# Reading a Helical Interface on a CZB Domain

The target is a CZB domain-containing protein from Gammaproteobacteria, and the sequence shown may be one domain of a longer chain. CZB domains are best known as zinc-binding modules of bacterial signaling proteins.

Target sequence: MKIDHVLWKEAIYIHLLNNDDENCVNQHTECRLGKWYYQGEGRKFAGSEAFRRLEEPHKLVHQSGRLALAANMAGDQDAVVKYIQQMEQASVDVIKYIDALHN

The site lies mostly on target helices. One stretch runs from K2 to L17 and mixes greasy residues (I3, V6, L7, I14, L16, L17) with charged ones (K9, E10) and the aromatic Y13. The other runs from N72 to I95, where V80, V81, I84 and V92 sit among the polar or charged N72, Q77, D78, Q85, E88 and Q89. A binder therefore meets greasy ground with charges scattered through it.

The binder is a minibinder of 79 residues.

Starting binder sequence: SSSSRKKYSVAEMIAEAKRLKQEAKENGSSETVIADVEMLFRVIKYAKKSGKAENFEKMFNVELEFIIKQLEEELAKKQ

Predicted complex (target, then binder):
């Protein structure tokens, strides 16, 4: 799951460089981590606090990525940097909570 | 913004990414830190090919800062 998350982030950076709009970004429920979380093997952790805490930073990663793409289309590079910083901070939390499930 | 980290030019970031990849491997860092370094390297190369690297320099510095922070945190856990 963690490597798939990194590849998803790479796609955001590539979209920025291509001037793609925010409609190129899937919902957090539709990426590989989201499918694992809501429909897949992640459900075995459903009683875990770390599993419950994973959802919000994962949503924030996707929302921040979409906001960065929208800001880029608007020509607001300061906002692009702000939303990427927010995305990367949320990504740290995603990885932290995934790691907590495996300890 | 006031960061304790050096701000890198695009050329310096490529050299730093190579150094960080080697350091992460030598220290047995997690696969996600190594993957993040490799991601940054690929994205910067793509940006240079597209003629856009300098326009996104601040964004690349943000990504680099988070990678360095994660590497430092993993090293601290090994003590």

Its helix 2 lies along the first stretch, from E31 near I3 to A47 on L17. Its helix 3 starts near L17 and runs along the second, reaching V92 through F66 and Q70. Every structure and every effect on binding described here is computed, and none has been tested in the laboratory. Each candidate is compared with the parent sequence, which changes only when a candidate is predicted to be better.

## Helix 2 over V6 and E10, helix 3 over V92

The first candidate carries M39→I + R42→T. In the parent sequence, M39 packs against V6, K9, E10 and Y13, while R42 forms a salt bridge with E10. The pair is predicted to be tolerated, with no real change, so the parent sequence stays. I39 keeps only V6 and E10, and T42 makes just slight contact with E10. The salt bridge is evidently not indispensable in this model, though the contacts do not show what makes up for its loss.

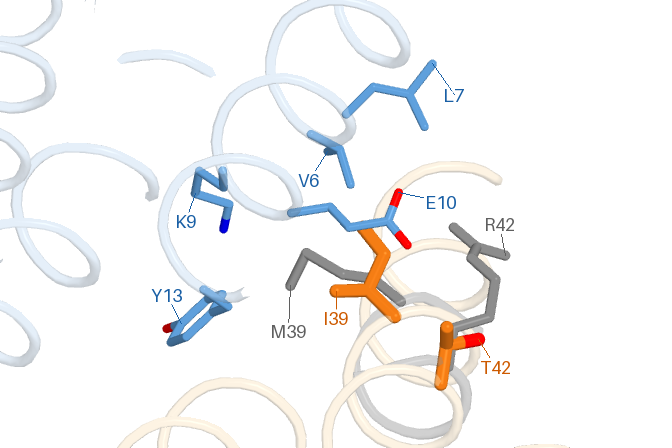
M39→I and R42→T beside target residues V6, L7, K9, E10 and Y13, with the old side chains in gray, the new ones in orange and the target in blue. Here and below, any dashes link polar atoms that lie close in one sampled model; the text counts only contacts that most of the models share.

Next comes T32→D + F66→T. T32 packs on K2 and I95; F66 covers Q85, E88, Q89 and V92 on the far side of the site. Together the substitutions are predicted to be damaging, and the parent sequence is kept. D32 gains a salt bridge with K2 but also sits near D99, a like charge. T66 has no lasting contact with the target, and the whole binder shifts. A likely reason is that threonine is too small to replace the broad aromatic surface of F66, although the two changes are not separated.

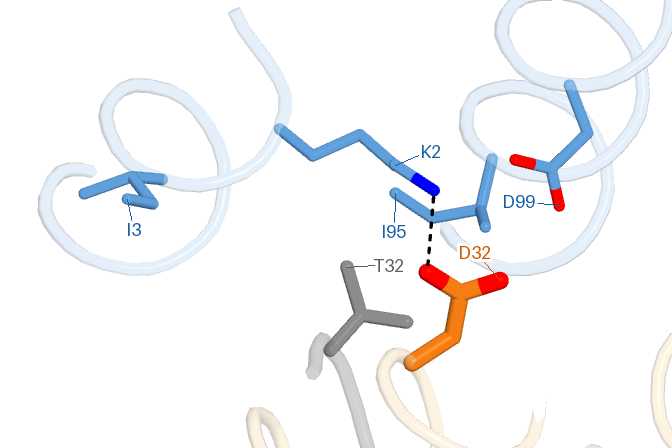
T32→D beside target residues K2, I3, I95 and D99.

The third candidate combines E31→L + V62→L + F66→D. E31 packs on I3, V62 on I84 and Q85, and F66 on the same four residues as before. This combination is predicted to be strongly damaging, and the parent sequence stands. The model finds no trustworthy placement for the binder, so there are no new contacts to interpret. Putting a charge where an aromatic ring met V92 may contribute, but that is only an inference.

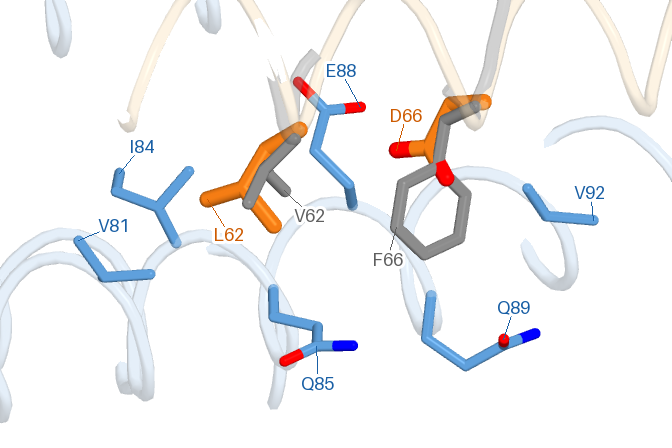
V62→L and F66→D, with the variant laid onto the earlier pose, beside target residues V81, I84, Q85, E88, Q89 and V92.

## Helix 2 where it meets Y13 and L17

M39→I returns, this time as M39→I + A47→Y. M39 has the contacts described above, and A47 is a small residue packed on L17. The pair is predicted to be strongly damaging, so nothing carries forward. I39 again keeps V6 and E10. Y47 still packs on L17 and adds hydrogen bonds to the backbone of Y13 and L17, yet neighboring Y46 loses N18. Since M39→I was tolerated in other company, the bulk of Y47 is a reasonable suspect, though not a proven one.

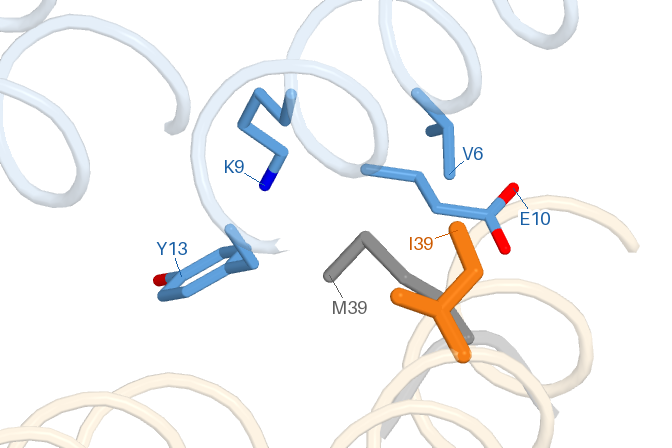
M39→I beside target residues V6, K9, E10 and Y13.

Three neighbors change in M39→K + R42→N + V43→K. M39 and R42 make the contacts already described, and V43 packs on Y13. The prediction is strongly damaging, leaving the parent sequence in place. None of the three new side chains holds a stable contact, the pose moves, and D36 loses its salt bridge with K9. Lysine brings charge to two positions that had offered greasy surface, which probably suits this patch poorly.

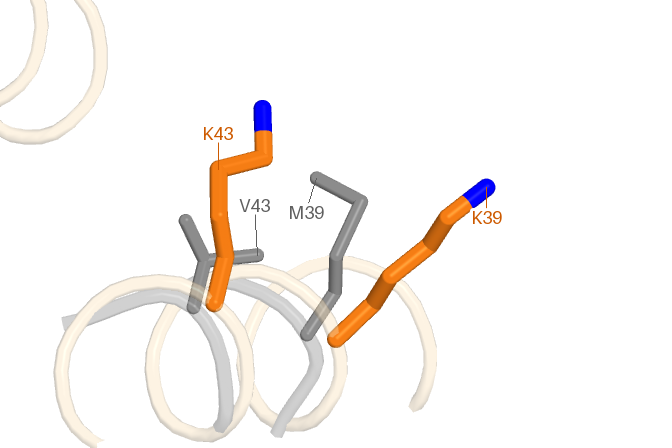
M39→K and V43→K, with the old binder laid onto the new pose and no target residue close enough to draw.

The next candidate is M39→H + A47→W + F56→W. Here M39 and A47 have their usual partners, and F56, near the start of helix 3, packs on L16 and L17. The trio is predicted to be strongly damaging and is set aside. H39 keeps all four of M39's partners, and W47 reaches L16 as well as L17, but W56 loses its hold on the target. The larger tryptophan may not fit where phenylalanine did; the data cannot assign the whole effect to it.

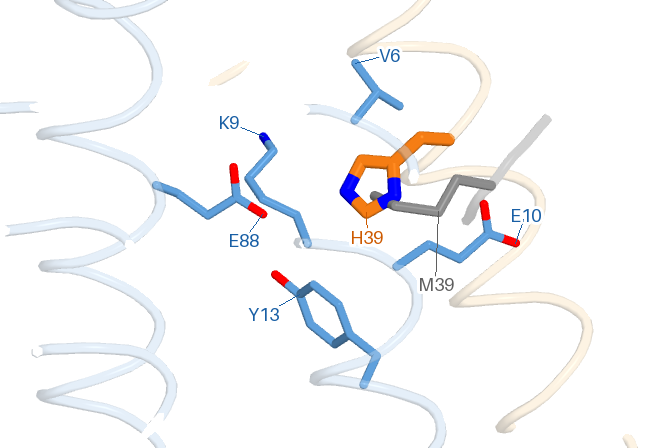
M39→H beside target residues V6, K9, E10, Y13 and E88.

A47→M + F66→Y + Q70→I touches both helices. A47 packs on L17, F66 on Q85, E88, Q89 and V92, and Q70 on V92. The outcome is again predicted to be strongly damaging, and the parent sequence remains. M47 and I70 keep their partners, whereas Y66 retains only E88. The added hydroxyl makes tyrosine more polar than phenylalanine, which may disfavor the old packing, but the contacts do not fully account for so large an effect.

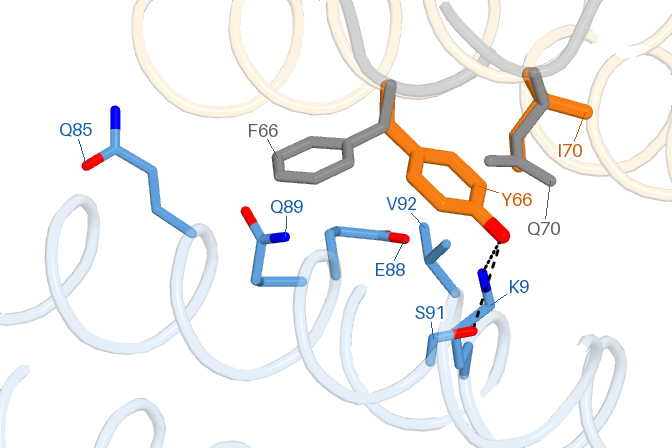
F66→Y and Q70→I beside target residues K9, Q85, E88, Q89, S91 and V92.

## A35 and its neighbors, with M59 across the way

A35→G + N55→Q + K58→I begins with A35, which packs on V6. N55 only grazes Q77, and K58 makes marginal contact with D78 and V81. The set is predicted to be damaging, so the parent sequence is retained. G35 all but loses V6, Q55 loses Q77, and I58 keeps only a faint touch on V81. Glycine has no side chain to offer V6, and isoleucine has no charge to offer D78; either could matter.

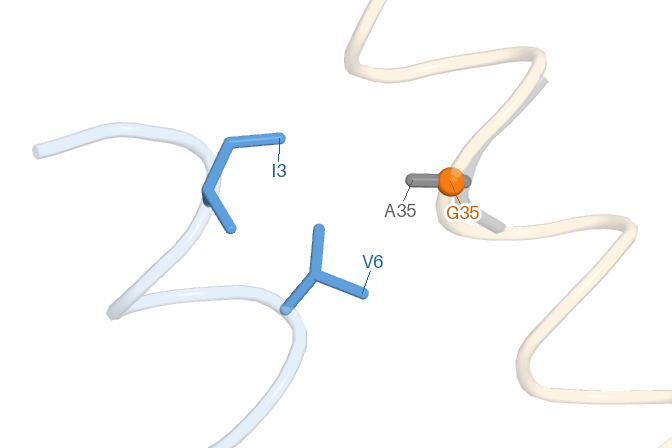
A35→G beside target residues I3 and V6.

A35→G appears again in A35→G + A47→L. The two alanines pack on V6 and L17 respectively. This pair is predicted to be strongly damaging, and the parent sequence holds. The model does not settle on a reliable pose, so no contact can be blamed. The lost methyl group at 35 and the added bulk at 47 are both plausible contributors.

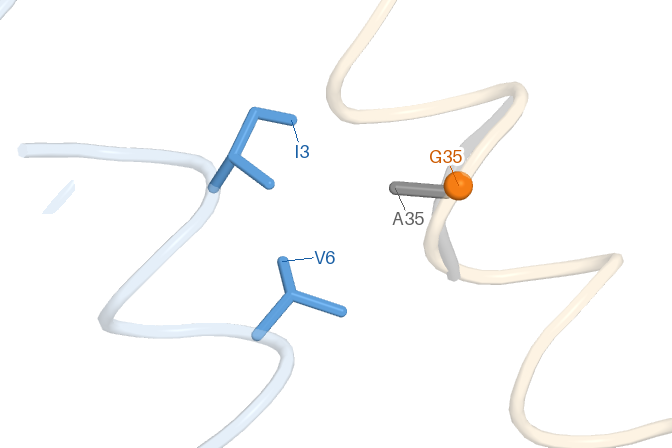
A35→G, with the variant laid onto the earlier pose, beside target residues I3 and V6.

In T32→V + M59→F, T32 packs on K2 and I95, while M59 in helix 3 sits against Y13, L16 and I84. The prediction is damaging, and neither substitution is kept. V32 holds the same partners as T32. F59 turns to V80 and V81 instead, giving up all three of M59's contacts. The rigid ring may not fill the space that flexible methionine fills.

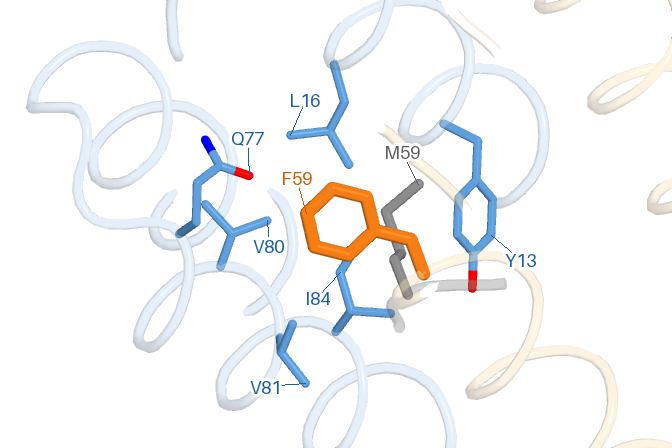
M59→F beside target residues Y13, L16, Q77, V80, V81 and I84.

Charge is the main theme of D36→Q + R42→E + A47→V. D36 forms a salt bridge with K9, R42 forms one with E10, and A47 packs on L17. The three together are predicted to be damaging, and the parent sequence persists. Q36 packs on V6 and I95, E42 has no firm contact, and V47 stays on L17. Both salt bridges are gone, and E42 would carry the same charge as E10, a likely part of the cost.

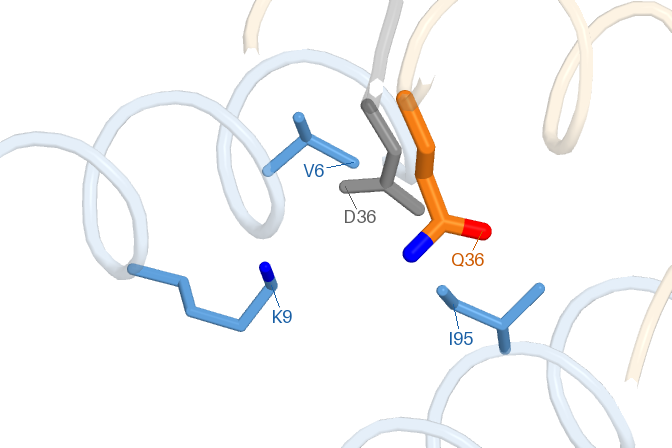
D36→Q beside target residues V6, K9 and I95.

T32→W + F56→L enlarges one side chain and trims another. T32 rests on K2 and I95, F56 on L16 and L17. The combination is predicted to be damaging, so the parent sequence is unchanged. W32 touches K2, H5, V6, I95 and I98 and hydrogen-bonds to D99, while L56 keeps both leucines. Elsewhere, M59 loses L16 and E63 loses Y13. The extra contacts at 32 do not translate into a better prediction, and the contact list does not explain why.

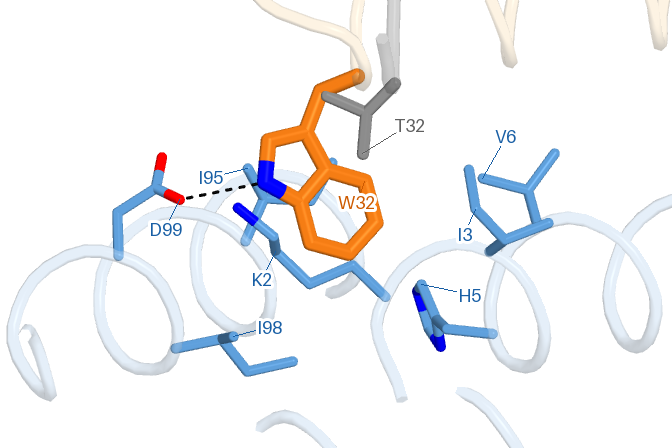
T32→W beside target residues K2, I3, H5, V6, I95, I98 and D99.

## The start of helix 3, near N72, Q77 and D78

K48→E + N55→K + K58→R works mainly at the edge of the site. K48 has no lasting contact, N55 brushes Q77, and K58 only skims D78 and V81. The trio is predicted to be advantageous and becomes the new parent sequence. E48 still touches nothing, K55 packs on Q77, and R58 packs on V81 and forms a salt bridge with D78. F56 also gains N72. Pairing a positive side chain with D78 is a sensible explanation, though the three changes were not tested apart.

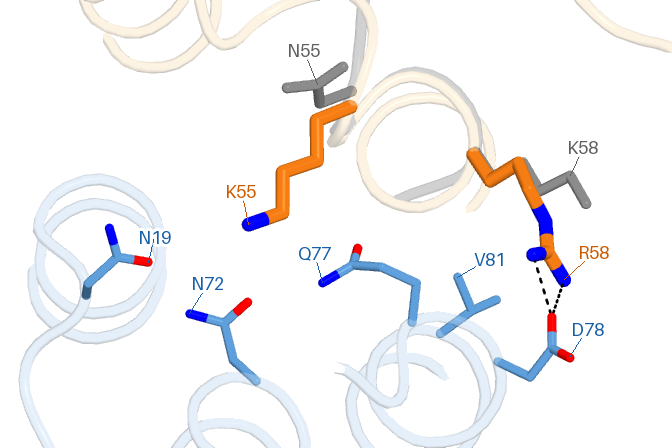
N55→K and K58→R beside target residues N19, N72, Q77, D78 and V81.

Built on that new parent sequence, the next candidate is E31→V + R42→K + F66→T. E31 packs on I3, R42 packs on and salt-bridges E10, and F66 keeps its four partners. The set is predicted to be strongly damaging, and the parent sequence stays. V31 and T66 find no stable contact, K42 still packs on E10 but without the salt bridge, and the pose shifts. Losing the large ring at 66 is again a likely factor, not an isolated one.

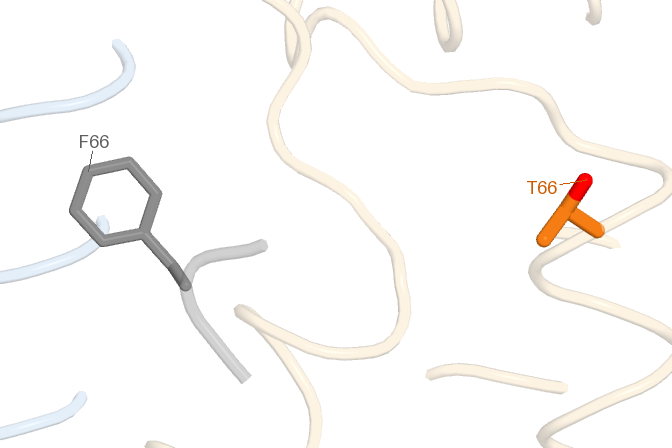
F66→T, with the old binder laid onto the new pose and no target residue close enough to draw.

E31→K + K69→F probes both ends of the site. E31 packs on I3, and K69 has a weak touch on Q89. This pair is predicted to be tolerated, with little difference either way, so the parent sequence is kept. K31 hardly reaches I3, while F69 now packs on V92. The greasy contact gained at one end may offset the one lost at the other.

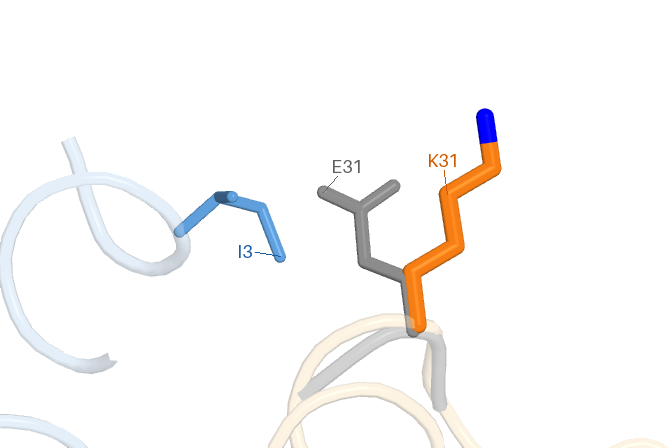
E31→K beside target residue I3.

## Positions 36 and 46 on helix 2

D36→N + Y46→N removes a charge and a ring. D36 forms the salt bridge with K9; Y46 packs on I14, L17 and N18 and hydrogen-bonds to N18. The pair is predicted to be advantageous and becomes the parent sequence. N36 hydrogen-bonds to K9, and N46 keeps I14 and L17 but drops N18. K55 gains hydrogen bonds to N19 and N72, while F66 loses Q85. Polar N36 can still satisfy K9, but which substitution brings the benefit is unresolved.

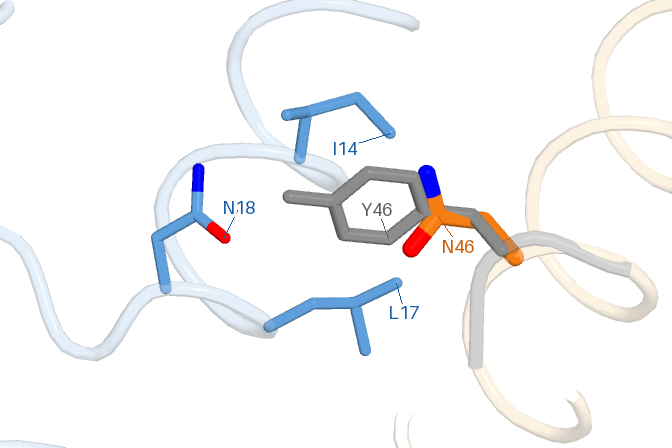
Y46→N beside target residues I14, L17 and N18.

Position 46 changes once more in N46→E + I67→A. N46 packs on I14 and L17, and I67 has no steady target contact. The candidate is predicted to be tolerated, about level with the parent sequence, which is therefore retained. E46 keeps both partners, and A67 remains out of contact. With the local packing preserved, a near-neutral result is unsurprising.

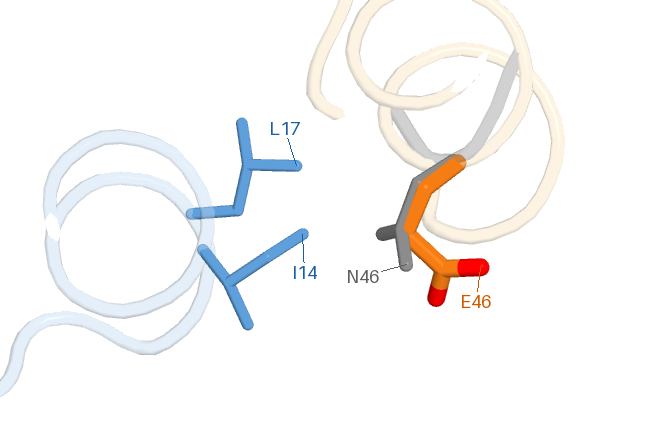
N46→E beside target residues I14 and L17.

The best design overall is thus the parent sequence carrying K48→E, N55→K, K58→R, D36→N and Y46→N. It is predicted to bind better than the starting binder, with a confidently modeled interface.

Final binder sequence: SSSSRKKYSVAEMIAEAKRLKQEAKENGSSETVIANVEMLFRVIKNAEKSGKAEKFERMFNVELEFIIKQLEEELAKKQ

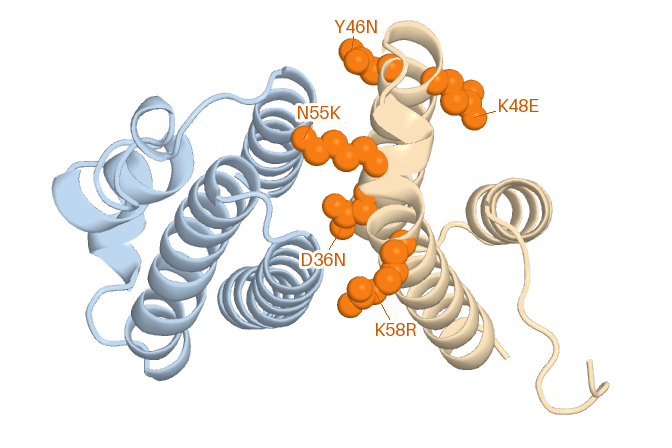
The whole final complex, with the target in pale blue, the binder in pale orange and the side chains that differ from the start as orange spheres.

## What this target wants from a binder

The predictions favor a greasy core with polar partners around it. On helix 2, M39 serves V6 and Y13; isoleucine is tolerated there in one pairing, but lysine appears only in a strongly damaging set. Small A35 and A47 suit V6 and L17: glycine at 35 and every larger residue tried at 47 came in unfavorable combinations. On helix 3, F56 and M59 cover L16 and its surroundings, and F66 is best left as phenylalanine, since threonine, aspartate and tyrosine all appear in damaging sets.

Around that core, charge and polarity should match the target. Arginine at 58 suits D78, lysine at 55 suits the polar N19, N72 and Q77, and asparagine at 36 can serve K9. R42 pairs with E10, but its replacement by threonine was tolerated, so it looks helpful rather than essential. Position 46 accepts asparagine or glutamate.

What to avoid is charge in the greasy core, extra bulk at 47, and the assumption that more contacts mean better binding, as W32 shows. Because most substitutions were tested together, these are preferences to test one at a time.